# Designing a minibinder against a Maricaulis PD-(D/E)XK domain

The target is a PD-(D/E)XK endonuclease-like domain-containing protein from Maricaulis sp.

Target sequence: MQQASTIGTEMHQVLEYAYNGEGYFNASESGKQPRMMAKIILDNLDIEEVWGNEVSLEYENQYAGTTDLVAMAYGKPSIIDFKQANKPKREEWVDDYKLQLGAYYLAHKKNYGPIEQGVISICTRGLQYQEFKLNEADLSEYGDKFLERVEQFKKLQ

Starting binder sequence: SRERKRLRYARRMARRYERLEDLRKVFREYLKAFLDALSKDSDEAFRKLRKAAKEYRKAYREYYRRR

Backbone model:
């Protein structure tokens, strides 16, 4: 758990540097694994234009969060989340990731403008690439499901 | 601060417009340099990356500043 969190954190840092336009990254020997995982994502994920990196989003004072990237990807305005994994994920195992993207979609649409796609971009420790794409209908559906969970949580307060 | 980041993002969203193809071209060249540095891990690759990063960040600021 702690080791997985560290590798994921370091992978995210390399990706953050890349999409911020930085001219550096951690080149240490101990950082080799996360950097190669970040390279796999950079090689496979087609980002055309960065709108924002680590974008803070909120929705009607009900929830808030920070998405990894908002960008033009595959020709569409997209919300993108990076994940590290030990092994490849089945699509039925990533509902929580889809819920999170749906929540970000509602927030971005409300406060800033249209989003047409969600992308979960995953690299395993074995350097295997996966991605799951959500169209706008998917994002809306999962956004509504997320709001239902927020309402349930508020009733327990 | 998070509030400053949100204000910058909001301004970028309001100003998305012309000369976009120039920015995208510089971004592609920057990403190529970043990937090359990840692969080669050499002094020359990092020098090229620093140069490309400066050019990209300048282009990004100019693209959004004039809005």
């Amino acid at each position: 758990m702690q080791q997985a969190s560290t590798i994921g954190t370091e992978m995210h840092q390399v990706l953050e540097y890349a999409y911020n336009g930085e001219g550096y990254f951690n080149a240490s020997e101990s950082g080799k694994q996360p950097r190669m995982m970040a390279k796999i994502i950079l090689d496979n994920l087609d980002i055309e234009e960065v709108w924002g990196n680590e974008v803070s989003l909120e929705y009607e004072n009900q929830y808030a969060g920070t998405t990894d990237l908002v960008a033009m990807a595959y020709g569409k305005p997209s919300i993108i989340d990076f994940k590290q994994a030990n092994k490849p994920k089945r699509e039925e195992w990533v509902d929580d990731y889809k819920l999170q993207l749906g929540a970000y979609y509602l927030a971005h649409k409300k406060n800033y403008g249209p989003i047409e796609q969600g992308v979960i971009s995953i690299c395993t420790r074995g350097l295997q690439y996966q991605e799951f794409k959500l169209n706008e209908a998917d994002l809306s559906e999962y956004g509504d499901k997320f709001l239902e969970r927020v309402e349930q949580f508020k009733k327990l307060q | 601060s998070r509030e400053r980041k949100r204000l910058r993002y909001a301004r970028r969203m309001a100003r998305r417009y012309e000369r976009l193809e120039d920015l995208r071209k510089v971004f592609r060249e920057y990403l190529k340099a970043f990937l090359d540095a990840l692969s080669k891990d050499s002094d020359e690759a990092f020098r090229k990356l620093r140069k490309a990063a400066k050019e990209y960040r300048k282009a990004y600021r100019e693209y959004y500043r004039r809005r």

Nothing here is measured in a lab: every structure and every outcome is a computed prediction.

## Binder helices 2 and 3 on the target's loops and helices

Trial 1 makes two substitutions in the starting binder, Y30H and R57Q. Y30, on helix 2, hydrogen-bonds to the backbone of target Y17, A18 and E22, while R57, on helix 3, forms a salt bridge with target E22. With this pair, predicted binding gets better, and the variant becomes the baseline. H30 keeps the bond to target A18, Q57 bonds to the backbone of target G21, and binder L31 reaches target Y19. Smaller polar side chains may fit more easily against this exposed backbone.

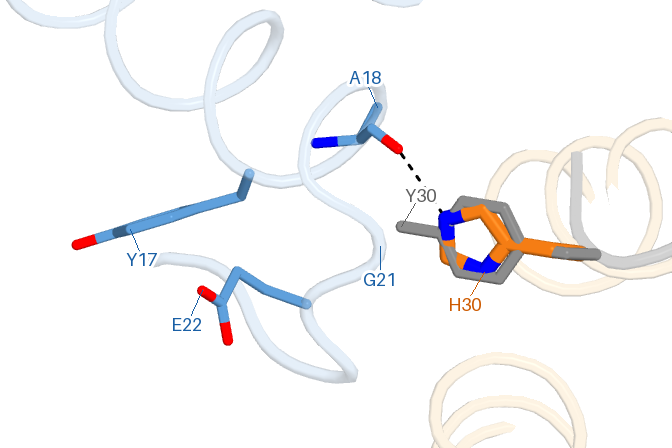
Y30H beside target Y17, A18, G21 and E22, with the old side chain gray, the new one orange and target residues blue. Dashes in these pictures mark polar contacts in a single prediction; a bond that most other predictions lack is treated as absent in the text.

Trial 2 combines L38Y and S39L on helix 2. L38 rests against target F25, R35 and K39, whereas S39 only grazes target K39. There is reason to expect that these substitutions make binding much weaker. Y38 adds target M36 and L39 presses on target K39, but contacts with target Y19 and E22 disappear. The extra bulk may push the helices out of position.

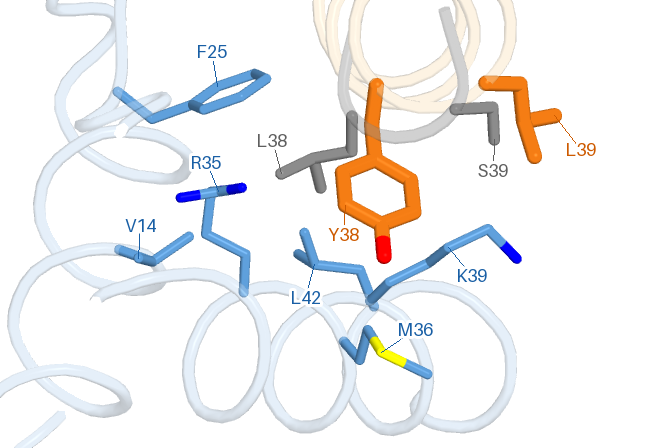
L38Y and S39L among target V14, F25, R35, M36, K39 and L42.

Trial 3 tries S39A and Q57R, replacing the serine near target K39 and the glutamine bonded to target G21. This variant should bind about as well as the baseline, which is kept. A39 remains marginal, and R57 makes the same backbone bond. Since restoring arginine has no apparent cost, Y30H is the likelier source of the first gain, although S39A clouds the comparison.

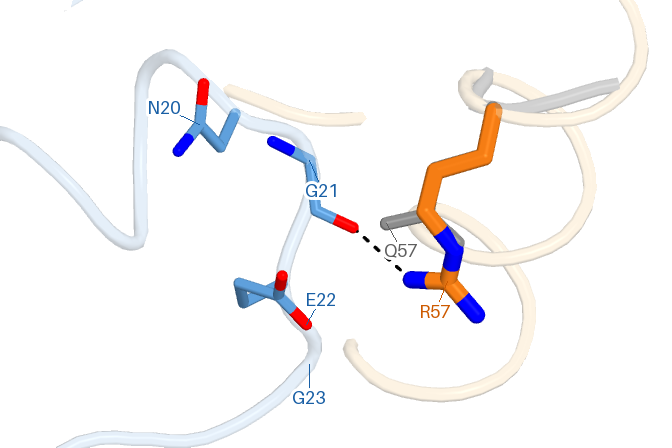
Q57R beside target N20, G21, E22 and G23.

Trial 4 pairs F46V with Q57H on helix 3, where F46 touches target F25 and Q57 bonds to target G21. Following these substitutions, the target is predicted to be bound about as well as by the baseline, so neither is kept. V46 loses contact, and H57 touches target G21 without the bond. Binder H30 and Y60 also lose backbone bonds, but new ones from binder K5 to target N53 and E54 may compensate.

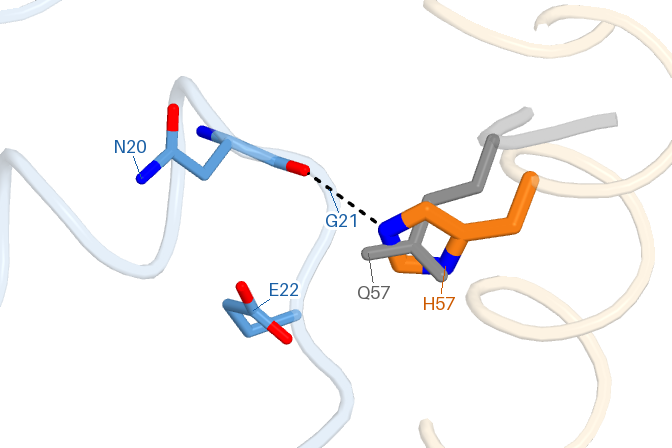
Q57H next to target N20, G21 and E22.

Trial 5 introduces L35F and Q57L. L35 lies against target L42, and Q57 still has its bond to target G21. Here, predicted binding gets much worse. F35 sits against target K39 and D43 instead of L42, while L57 moves to target E22 and has no polar group to offer. Either the larger ring or the greasy side chain on a polar loop could be responsible.

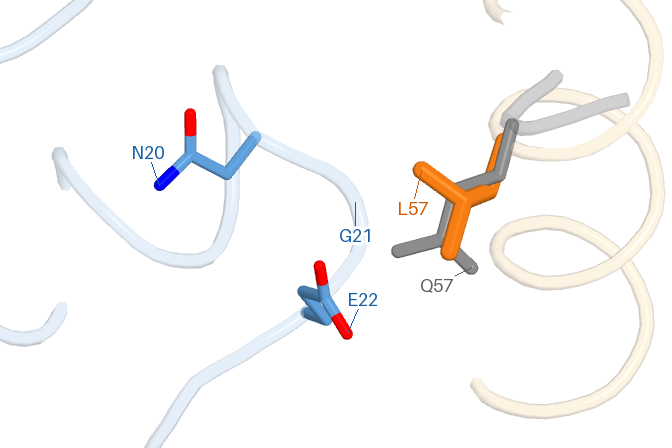
Q57L with target N20, G21 and E22.

Trial 6 makes L38M and A53L. L38 meets target F25, R35 and K39, and A53, on helix 3, touches target E22. We can expect far weaker binding from this pair. The binder has no reliable predicted placement, so contacts cannot explain the result. Methionine is more flexible than leucine, and leucine needs more room than alanine; either could disturb a close fit.

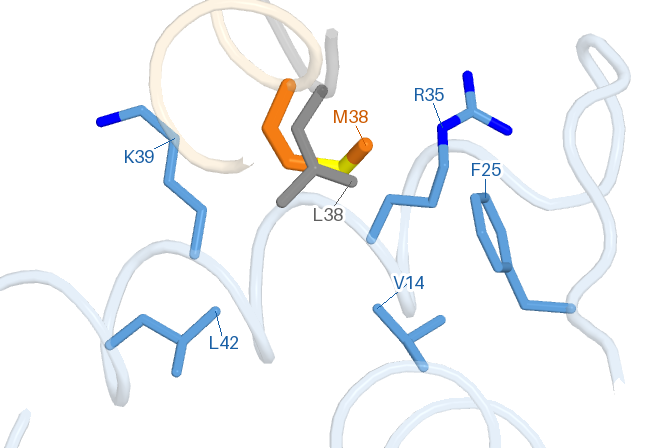
L38M amid target V14, F25, R35, K39 and L42.

Trial 7 tests L35I and Y60E. L35 touches target L42, and Y60 hydrogen-bonds to the backbone of target V50 and W51. The variant should bind about as tightly as the baseline, which stays. I35 keeps target L42 and adds K39, as suits a similar aliphatic side chain. E60 makes no lasting contact, but binder R12 now bonds to the backbone of target V50, perhaps standing in for the tyrosine.

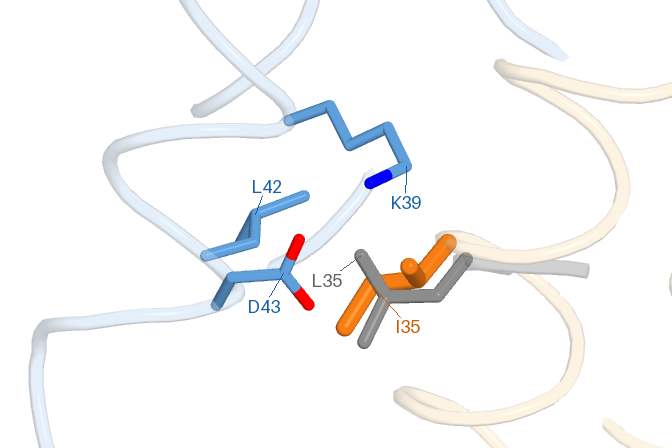
L35I facing target K39, L42 and D43.

Trial 8 combines L38K and Y64F, changing the leucine against target F25, R35 and K39 and the tyrosine that hydrogen-bonds to target E49. After these substitutions, the target is expected to be bound far less well than by the baseline. No dependable arrangement of the complex emerges. Lysine would bring positive charge near two basic target residues, and phenylalanine lacks the bonding hydroxyl, so both are plausible causes.

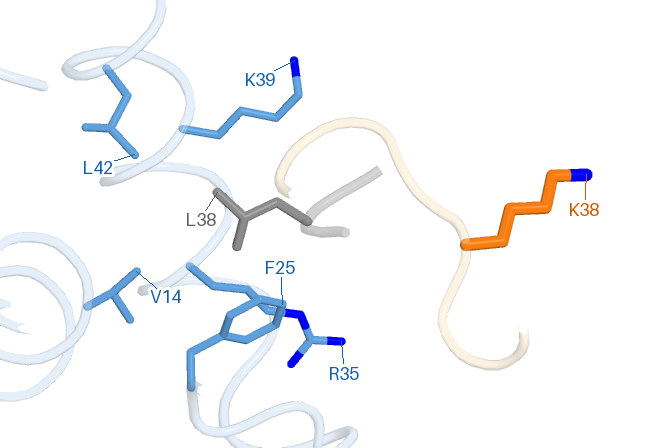
L38K, laid onto the earlier design's pose, near target V14, F25, R35, K39 and L42.

## The binder's ends and the target's strands

Trial 9 makes K51E and Y63K on helix 3, where neither original residue has a lasting target contact. When it comes to this pair, predicted binding gets better, and the variant is the new baseline, with H30 and Q57 retained. K63 forms a salt bridge with target E49, while E51 stays out of contact. On helix 1, binder Y9, R12 and M13 gain contacts with target V70, W51 and H108, respectively. The new charge pair is an appealing explanation, but an indirect effect of K51E cannot be excluded.

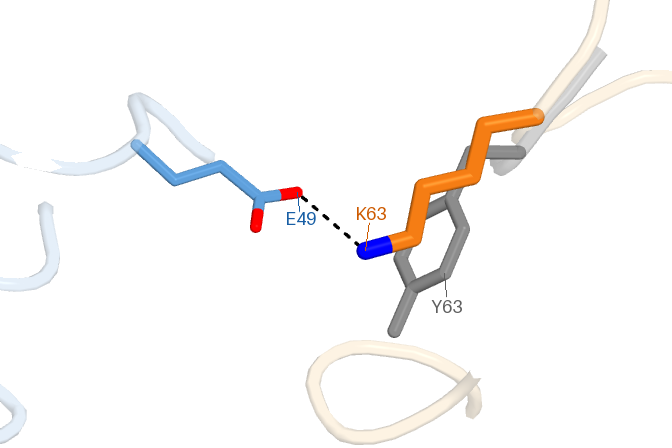
Y63K beside target E49.

Trial 10 introduces S1M and A10E. S1 has no stable contact, and A10, on helix 1, sits against target Y112. There is reason to expect much weaker binding. M1 remains free and E10 still touches target Y112, but binder R12 loses its backbone bond to target W51, and M13 leaves target H108. A larger, charged side chain against the aromatic ring may dislodge helix 1.

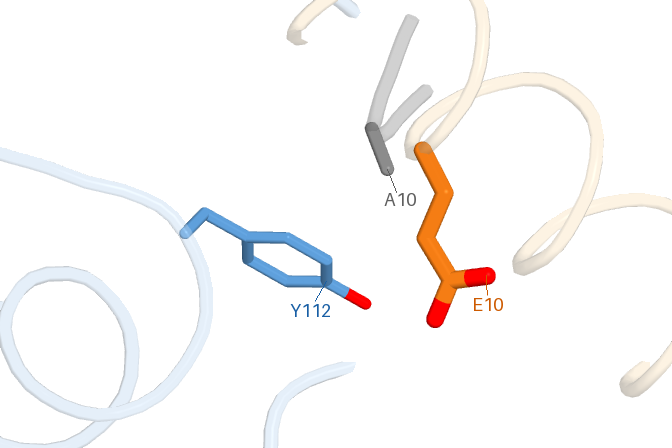
A10E against target Y112.

Trial 11 pairs M13L with R16S. M13 touches target W51 and H108, and R16, in the following loop, also lies on target W51. This variant should bind less tightly than the baseline. Both new residues keep these partners, and L13 adds target Y112, yet binder Y9 leaves target V70 and R12 no longer stacks against target W51. Long, flexible side chains may cover the tryptophan better.

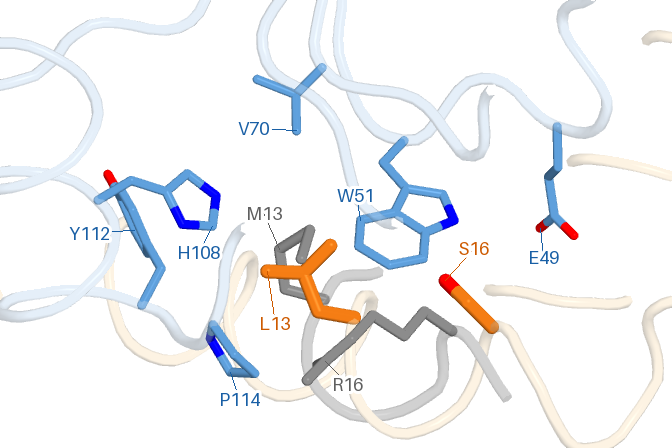
M13L and R16S near target E49, W51, V70, H108, Y112 and P114.

Trial 12 tests K5E and Y64L. K5 only brushes target N53 and E54, while Y64 hydrogen-bonds to target E49 and W51. Following these substitutions, the target is predicted to be bound far more weakly. Neither new residue holds a contact. Leucine cannot replace the tyrosine's hydrogen bonds, and glutamate near target E54 may add repulsion.

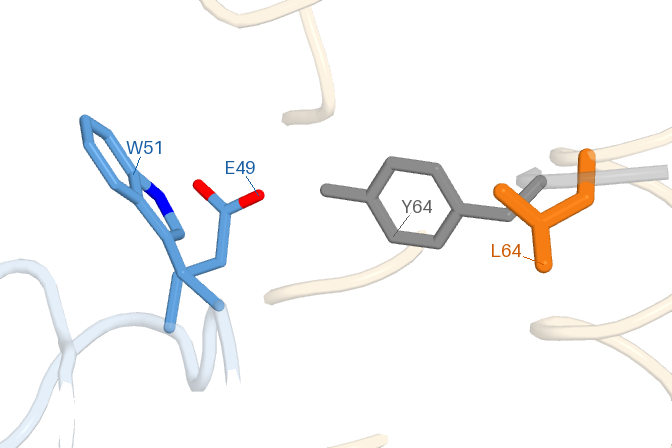
Y64L with target E49 and W51.

Trial 13 makes Y17N and S39A. Binder Y17, in the loop after helix 1, rests on target M72, and S39 skims target K39. With these two, predicted binding gets worse. N17 loses contact, A39 changes little, and the salt bridge from binder K63 to target E49 disappears. S39A was tolerated in trial 3, so losing the aromatic ring against methionine is the likelier cause.

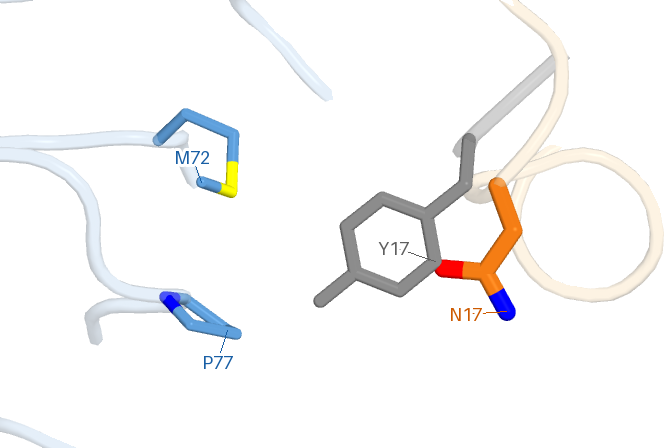
Y17N near target M72 and P77.

## Acidic and hydrophobic patches along the binding face

Trial 14 combines R24H and L38S on helix 2. R24 forms salt bridges with target E48 and E49, and L38 now contacts target V14, R35 and K39. We can expect these substitutions to weaken binding greatly. The binder's position becomes too uncertain to read contacts from. Histidine is shorter than arginine and mostly neutral, while serine offers little hydrophobic surface, so two anchors may be lost together.

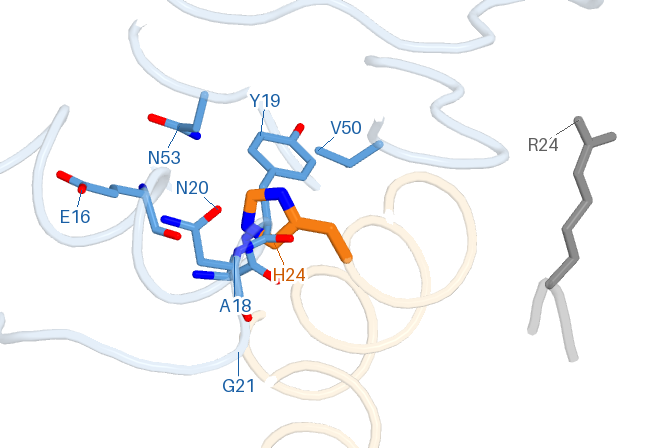
R24H, laid onto the earlier design's pose, with target E16, A18, Y19, N20, G21, V50 and N53.

Trial 15 tries Y17K and R50M. Binder Y17 lies on target M72, and R50, on helix 3, hardly reaches the target's own Y17. The variant should bind much less tightly than the baseline. M50 finds target F25, but K17 has no stable partner, and binder R12 and M13 lose packing on target W51 and H108. As with asparagine, removing the ring may loosen this end of the interface, though R50M could contribute.

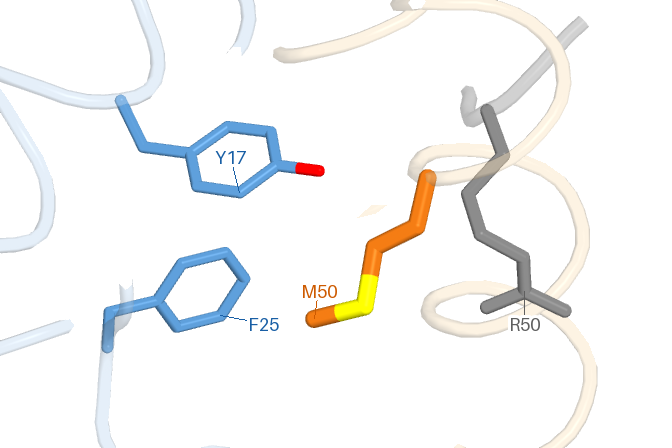
R50M beside target Y17 and F25.

Trial 16 introduces L35K and Q57Y. L35 touches target K39, L42 and D43, and Q57 lies on target G21 and now bonds to target E22. After these substitutions, the target is expected to be bound far less well. K35 loses target K39, Y57 makes no hydrogen bond, and binder F34 leaves target F25. Like-charge repulsion at 35 or a poorly fitting ring at 57 could explain it. As in trial 5, both positions change, so their effects cannot be separated.

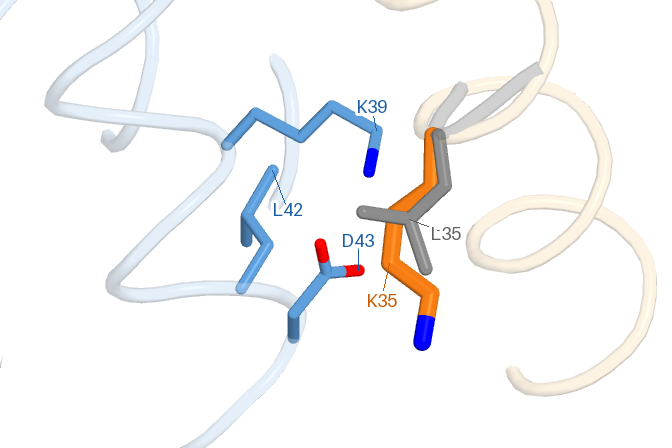
L35K facing target K39, L42 and D43.

Trial 17 pairs F34M with K63Q. F34 sits among target V14, Y17, A18, F25 and L42, and K63 forms its salt bridge with target E49. In this case, predicted binding gets worse. M34 keeps the other partners but loses target L42, and neutral Q63 falls out of contact. A less completely filled hydrophobic pocket and a missing charge pair may each play a part.

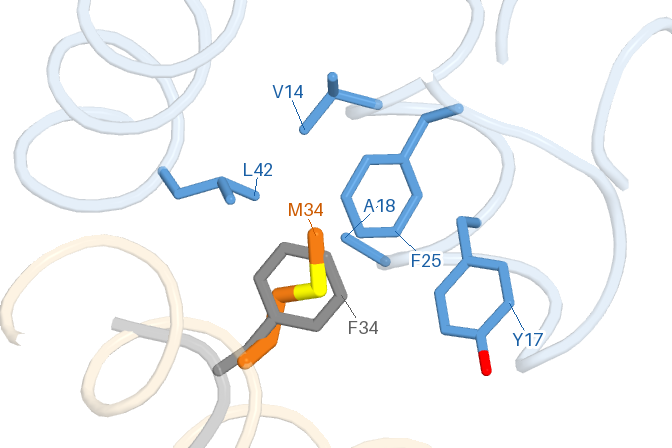
F34M among target V14, Y17, A18, F25 and L42.

Trial 18 makes L35I and Y64L, replacing the leucine on target K39, L42 and D43 and the tyrosine bonded to target E49 and W51. There is reason to expect weaker binding. I35 keeps target K39 and L42, while L64 again holds no contact. Because isoleucine was tolerated in trial 7, the lost tyrosine is the stronger suspect.

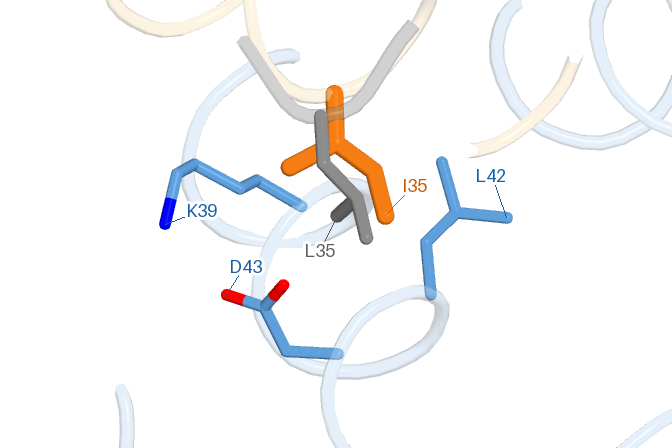
L35I against target K39, L42 and D43.

Trial 19 tests R24N and Y64N. R24 pairs with target E48 and E49, and Y64 bonds to target E49 and W51. This variant should bind far less tightly than the baseline. N24 manages only a backbone bond to target E48, and N64 makes no lasting contact. Asparagine is polar, but probably lacks the charge needed at 24 and the reach needed at 64.

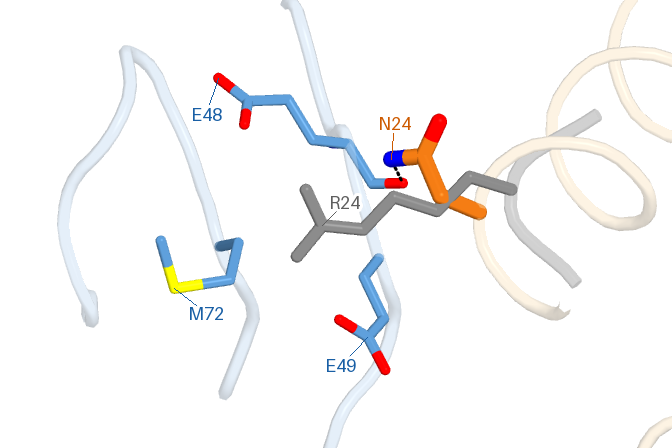
R24N near target E48, E49 and M72.

## The interface as a whole

The best design is the trial 9 variant, carrying Y30H, K51E, R57Q and Y63K. Its modelled interface is confident, and it is predicted to bind far better than the starting design.

Final binder sequence: SRERKRLRYARRMARRYERLEDLRKVFREHLKAFLDALSKDSDEAFRKLREAAKEYQKAYREKYRRR

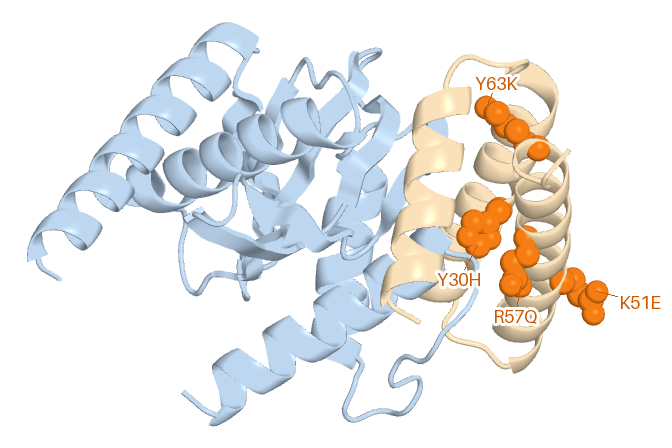
The whole final complex, with the target pale blue, the binder pale orange and side chains that differ from the start as orange spheres.

Since substitutions came in pairs, preferences at single positions remain inferences. At the acidic strand bearing target E48 and E49, the predictions favor long, positive side chains at binder 24 and 63, with tyrosine at 64 to supply hydrogen bonds. Nearby, binder F27 covers target Y19, I47 and V50.

On the target's helices, they favor phenylalanine at binder 34, leucine or isoleucine at 35, and leucine at 38. Every variant replacing L38, whether with a larger, more flexible, charged or smaller residue, fares far worse. Around target A18 to E22, they favor histidine at binder 30 and glutamine, arginine or histidine at 57.

Around target W51, M72, H108 and Y112, they favor keeping binder Y9, a small A10, the long R12, M13 and R16, and an aromatic Y17. Binder F46 and Y60 appear more replaceable. Overall, the predictions argue against adding bulk or charge to snug nonpolar contacts, and against shortening or neutralizing the side chains that reach the acidic strand.